# A helical minibinder against a Rhodoblastus DUF1849 protein

The target is a DUF1849 family protein from Rhodoblastus, possibly just one domain of it: MRLTARLLLGLMACGAAQTAARAEPPPPSLASHRALYQLRMADATGTKAPAAADGMISYRFSSDCDFYAQTLRQAIDMQPQEGARQVSESRISTYEDGRGQDFRFATNETGSRGEEVEGRAQRGKDALAIALSSPHPQKMSADSTVLFPTQHIAQLIQAAERGDKILLARVFDGSADGRKIFNVTAVIGAPRRTADSDHAAAAPQLRGLRRWPVALSYFAEGARDSLPDYVLSYDLYENGVSTNLRLDYGDYALVGELERIEFPPPARCHK

Our starting binder reads: MSSKEGFKVLSAIAEEWNKAKTDEEFREGVKKVASTDRFKKLNSNKKKFSKFLDFLSKQLPDIYNILIDILYG

The predicted pose of the binder on its target:
Amino acid sequence: MRLTARLLLGLMACGAAQTAARAEPPPPSLASHRALYQLRMADATGTKAPAAADGMISYRFSSDCDFYAQTLRQAIDMQPQEGARQVSESRISTYEDGRGQDFRFATNETGSRGEEVEGRAQRGKDALAIALSSPHPQKMSADSTVLFPTQHIAQLIQAAERGDKILLARVFDGSADGRKIFNVTAVIGAPRRTADSDHAAAAPQLRGLRRWPVALSYFAEGARDSLPDYVLSYDLYENGVSTNLRLDYGDYALVGELERIEFPPPARCHK
Amino acid sequence: MSSKEGFKVLSAIAEEWNKAKTDEEFREGVKKVASTDRFKKLNSNKKKFSKFLDFLSKQLPDIYNILIDILYG
């Protein structure tokens, strides 16, 4: 069994897209940070689950006044029940403008076909224009309401602050072959203050912040079956930090605990 | 959920869920969505409706249980 363990970047974070037609919480103030998560296997069932799996996620989010940049690296060391140990590595780097108009991405995944995907998306009035430059030049379009990953997280935090229980969105994050739009169903749980958790030991900057447990189900548009590609669950902090990760692939899950987090000084904005 | 009509039906249910202040209000909202022409069109396509129900039963079981009760209870 060859398992491509890929984490979609629905974890991370910026503001910009606003629905001015109704009263909304303000766009969230998203914190620049670097986070390291330790992954381990959980909830293995039956013969389709691997015998063992471990890994790490290294995540960097950089925010300035007008732009957001993300780098995510994921490494999974997996022992199938039958066959050789498999090591997979995923890397994605993204850049978004703060108004949700311009998105650039580069992805790389090791595996049997290991290709780099590189491209850009630009939002127009009527459509989102997507242009791949690697592995081969290719153009496509999508509905102009499709969100970039940081827009998505910002809207999710806003929905949580409204007390919403569910948020449906269509997301383009440049993952996989750089051509997939995901329908994402996010279920939002009741808020908690950080003093109600042991994550205070990870970073004092998280103390007193509100957080929500969220579960995000990702469905590729046009897919024939009705099962999600995966389910991502975590505690989402109002500043955009995520903790207590769970990546559910069906036959097994990976859980991720925040091992280290660092907050660089905030960027200064010019008027 | 990959069906365009299924997504629109789910969006309507999600809106009712976010508006509802009680379980009774949410149940009435689902009942309202189930009586719409859009829902009836989805229900008339056996393949799409089966996939829609399969999605709900696995990912949104509370909505599934309410909808099944409205349709068949």

The site spans several target strands and neighboring loops. Binder helix 1 lies along target residues 164–170, while helix 4 meets target S217, F219 and the loop around S226. Residues numbered up to 73 below are the binder's, and higher numbers are the target's. All structures and binding effects here come from computation, not measurement.

Each mutant is compared with the parent sequence, the best design so far.

## Helix 1 and its surroundings

Would S11E+I63T make the binder better? Probably not; it looks far worse, with no reliable binding pose. S11 only grazes target L168, and I63 makes no lasting target contact. Threonine might weaken the binder's own packing, but the contacts don't explain the loss.

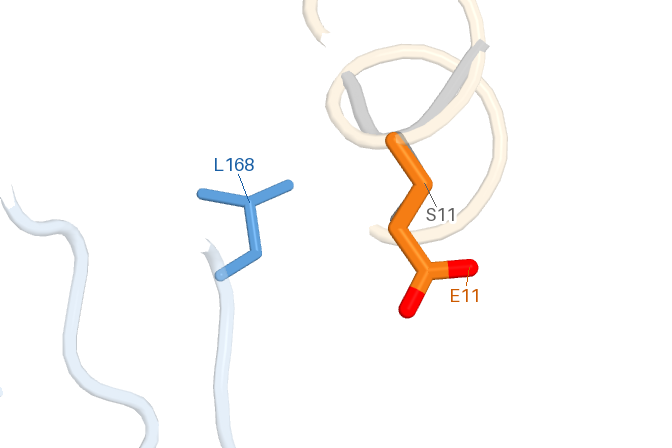
S11E near target L168, overlaid on the parent's pose, with the old side chain gray, the new one orange and target residues blue. These views use one predicted model apiece and draw its polar contacts as dashes; the description keeps to bonds found in a majority of the models.

Is F7L+L10F likely to hurt the interaction? Yes, badly: the mutant has no convincing pose. In the parent, F7 rests against target L168, R170 and N183, and L10 against L168. Both positions stay hydrophobic, so shape may matter as well as greasiness.

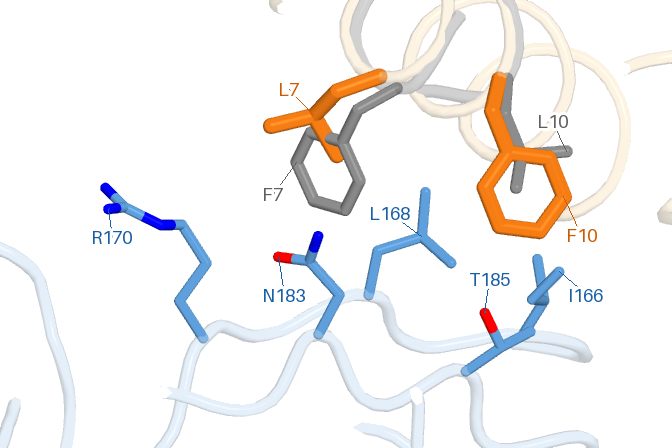
F7L+L10F on the parent's pose, with target I166, L168, R170, N183 and T185.

Briefly: M1R+S11K and binding? The pair is predicted to impair it, leaving the pose uncertain. M1 hydrogen-bonds to target N183 through its backbone, which arginine could also do. S11 sits near target L168. The added positive charge may be unwelcome, though we can't separate the mutations.

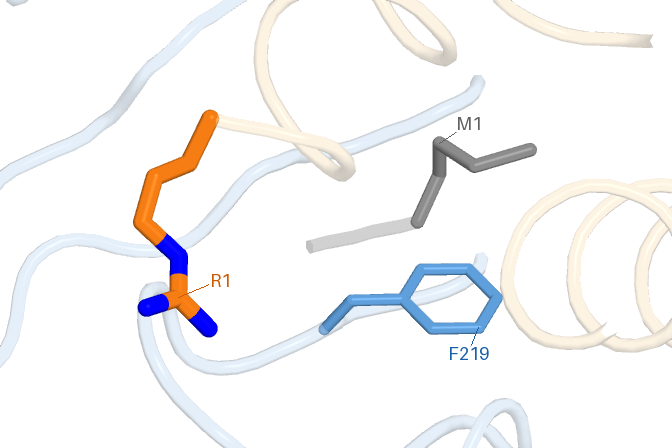
M1R on the parent's pose, beside target F219.

## Helices 1 and 4 across the strands

Would W17Y+F55L improve the binder? Probably not; it looks about unchanged. Tyrosine keeps tryptophan's contacts with target K165 and I166, while the smaller L55 loses target F219.

The pose shifts, and S2, F7 and L10 each give up a contact. Gains elsewhere may compensate, including a K4 salt bridge to target D143 and a Q59 hydrogen bond to target T185. We keep the parent.

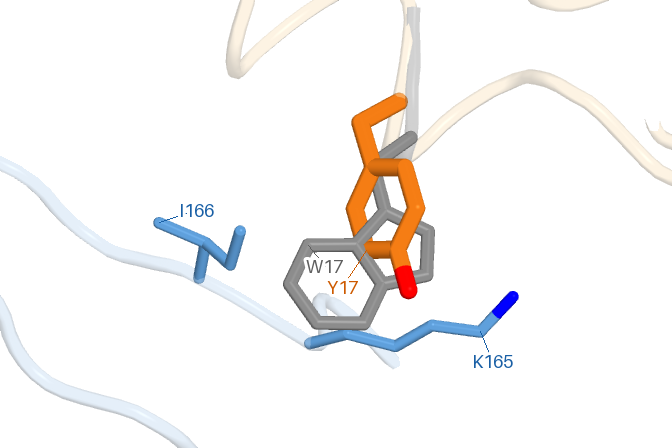
W17Y beside target K165 and I166.

Should we expect L10Q+F55L to hurt? Yes, severely, and no dependable pose emerges. The parent's L10 touches target L168, and F55 touches target F219. Since F55L was just tolerated with another partner, suspicion falls on placing polar glutamine against a leucine.

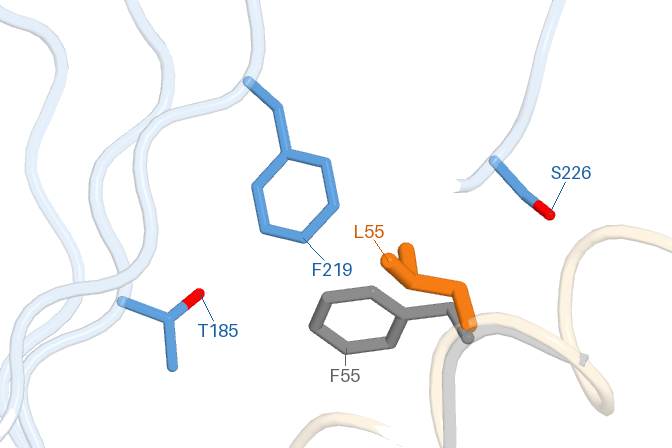
F55L on the parent's pose, with target T185, F219 and S226.

What about M1Q+F7I and binding? A large loss is predicted, without a trustworthy pose. Isoleucine branches close to the backbone and may fit poorly where F7 meets target L168, R170 and N183. Yet M1, with its backbone bond to N183, changes too and could share the blame.

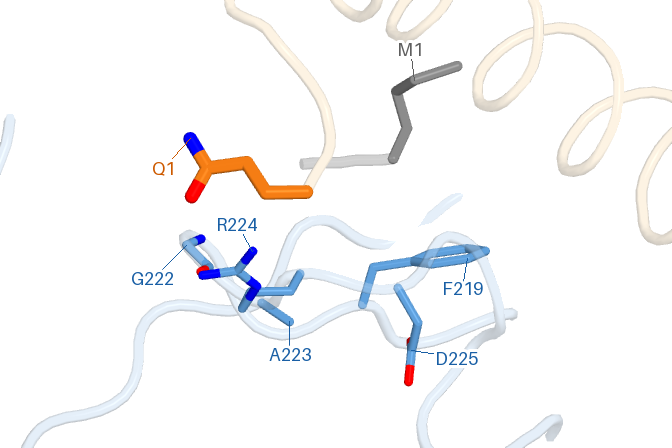
M1Q on the parent's pose, with target F219, G222, A223, R224 and D225.

Would F7Q+F55W make the binder better? Probably, yes. Q7 keeps only target N183 from the old ring's contacts. But where F55 touched just target F219, W55 spreads over T185, S217, F219 and P228 and hydrogen-bonds to S217. Tryptophan's broad ring and NH group plausibly suit this partly polar patch, although neither mutation is tested alone.

As the pose shifts, L60 reaches target V187 and A14 loses target L168. This mutant becomes the parent sequence.

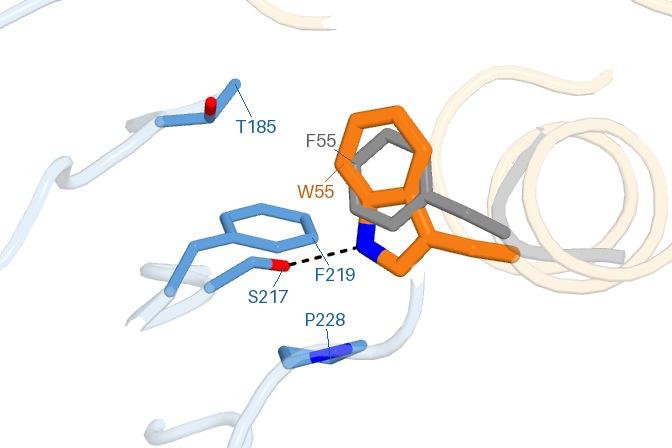
F55W with target T185, S217, F219 and P228, the old binder overlaid on the new pose.

## The loops at either side

Is N18S+K51E likely to damage the interaction? Yes, greatly; the pose becomes unreliable. N18 touches target D164 and hydrogen-bonds to the backbone of target K165 and I166, which the shorter serine may not reach. K51 lies against target L227 and forms a salt bridge with target D225, a pairing glutamate cannot make.

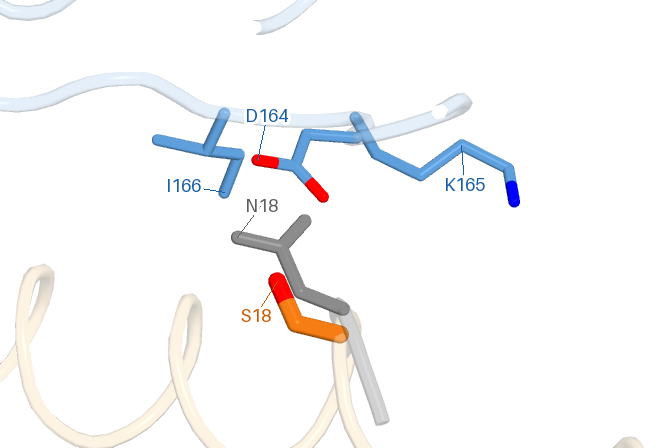
N18S on the parent's pose, with target D164, K165 and I166.

And N18A+K51E, in brief? Predicted binding again drops sharply, with no secure pose. Alanine's side chain cannot form N18's hydrogen bonds at all. Both mutants also carry K51E, however, so we can't yet say which position matters.

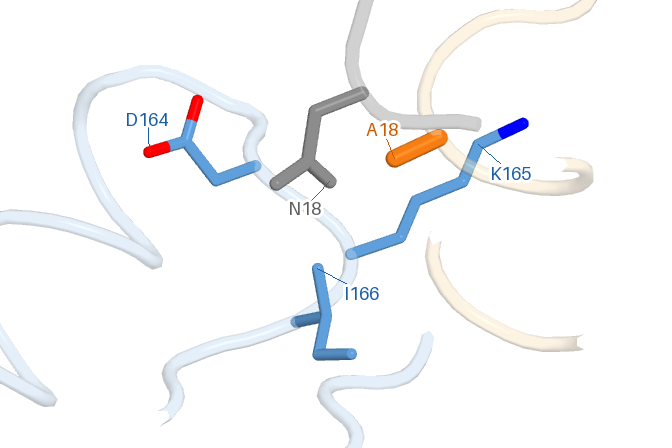
N18A with target D164, K165 and I166.

Would S11E+K51D give us a better binder? Probably, yes. E11 rests on target L168, which serine only brushed, perhaps using the carbon portion of its longer side chain. D51 gives up the salt bridge to target D225 but lies against target S226 and L227. We carry both mutations forward.

The salt bridge thus looks dispensable, making the loss of N18 the likelier problem in the preceding two mutants. Likewise, S11E's earlier failure may reflect I63T or the different parent.

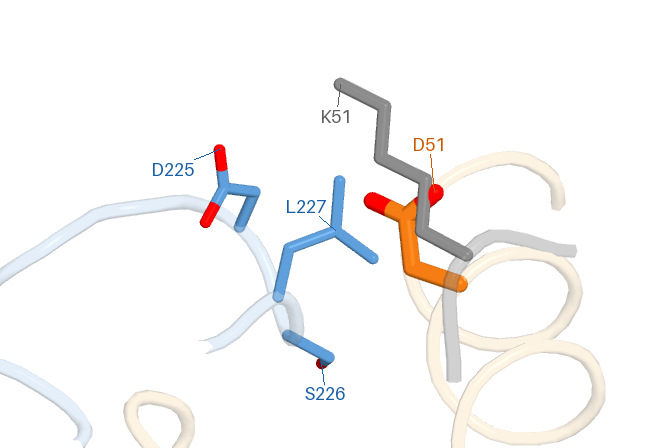
K51D beside target D225, S226 and L227.

## Along helix 1 from the N-terminus

Could M1A+A14P hurt the interaction? Yes, it likely does great harm, and no credible pose remains. M1 now touches target F219 and S226 as well as bonding to N183, and alanine has little reach. A14 sits against target I166 within helix 1, where proline, lacking a backbone NH, could distort the helix.

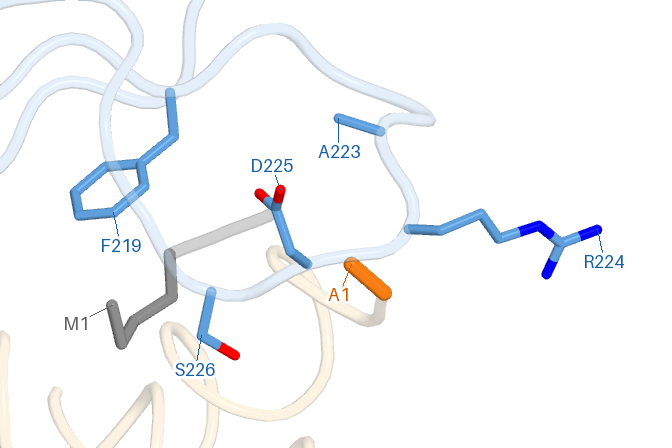
M1A on the parent's pose, with target F219, A223, R224, D225 and S226.

Briefly: S2M+Q7F and binding? It is predicted to suffer greatly, and the pose is in doubt. S2 touches target A223 and hydrogen-bonds to the backbone of target D225, while Q7 meets target N183. Methionine removes the serine hydroxyl, and the original phenylalanine may no longer fit the shifted arrangement.

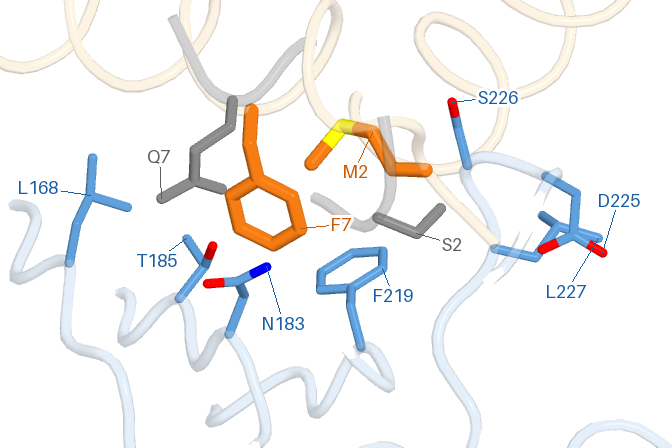
S2M+Q7F on the parent's pose, with target L168, N183, T185, F219, D225, S226 and L227.

Would W17I+N45D make the binder better? Probably, and by a wide margin. I17 touches target K165 and I166, just as tryptophan did, and A14 regains target L168. A compact hydrophobic side chain may let helix 1 settle more closely.

Position 45, in a binder loop, has no stable target contact before or after, so the contacts say little about its share of the gain. Both mutations enter the parent sequence.

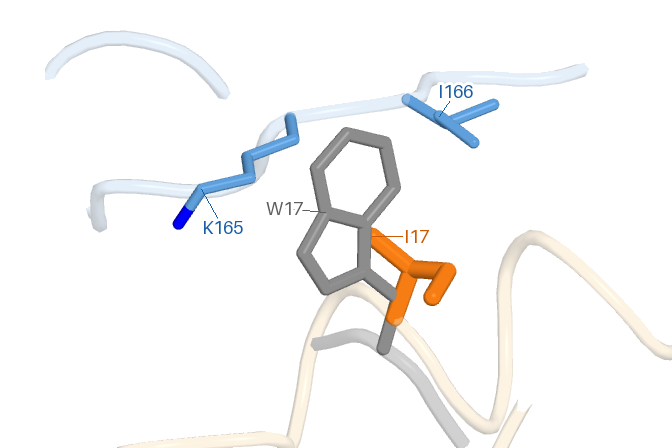
W17I beside target K165 and I166.

## The hydrophobic strand surface

Is L10V+I17Q likely to weaken the interaction? Yes, considerably. V10 touches target I166 instead of L168, and Q17 keeps target K165 but loses I166. Q7 gains target F219, yet A14 loses L168, and N18 loses both target D164 and its hydrogen bond to K165. A shorter side chain at 10 and a polar one at 17 seem to seat helix 1 less well.

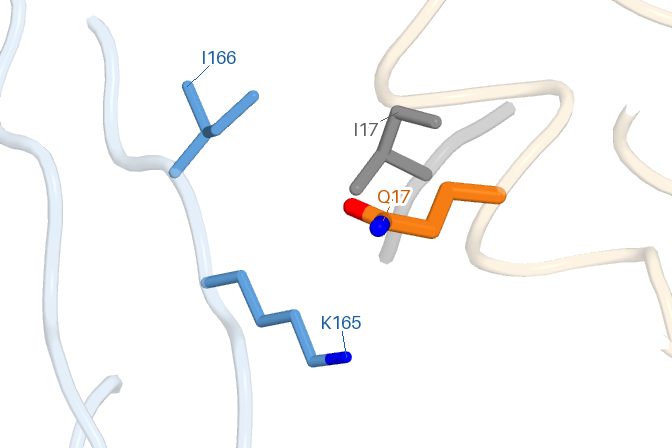
I17Q beside target K165 and I166.

S3N+Q59F and binding? Little effect is predicted. N3 hydrogen-bonds to target S226, where serine had no lasting contact. F59 rests on target A215 and V231, which glutamine only skimmed. M1 and W55 also gain contacts, while D51 loses target L227. Added contacts need not mean a better design, and the parent stays.

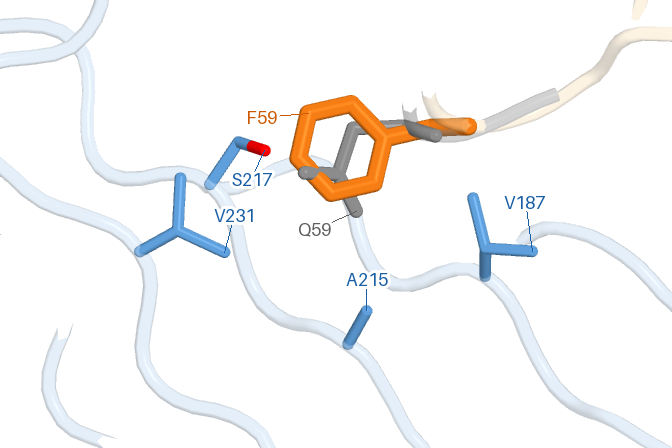
Q59F with target V187, A215, S217 and V231.

## What the target asks of a binder

The best design carries F7Q+S11E+W17I+N45D+K51D+F55W. It is predicted to be far better than the start, with a confidently modelled interface: MSSKEGQKVLEAIAEEINKAKTDEEFREGVKKVASTDRFKKLNSDKKKFSDFLDWLSKQLPDIYNILIDILYG

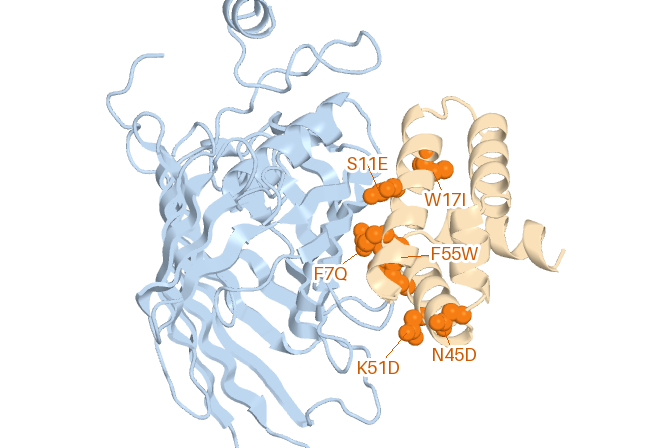
The whole final complex, with the target pale blue, the binder pale orange and side chains that differ from the start as orange spheres.

The predictions favor hydrophobic cover for target I166 and L168, supplied by binder L10, A14, a compact I17 and L60, with E11 alongside. They favor tryptophan at 55, spanning target T185, S217, F219 and P228 and hydrogen-bonding to S217.

Around the edges, the favored side chains are polar: N18 bonds to the backbone of target K165 and I166, S2 bonds to that of D225, Q7 meets N183, and D51 lies against S226 and L227.

The predictions argue against shortening N18, replacing L10 or M1, putting proline in helix 1, or placing glutamine at 17. Because every mutant carries two mutations, each of these single-position preferences remains an inference.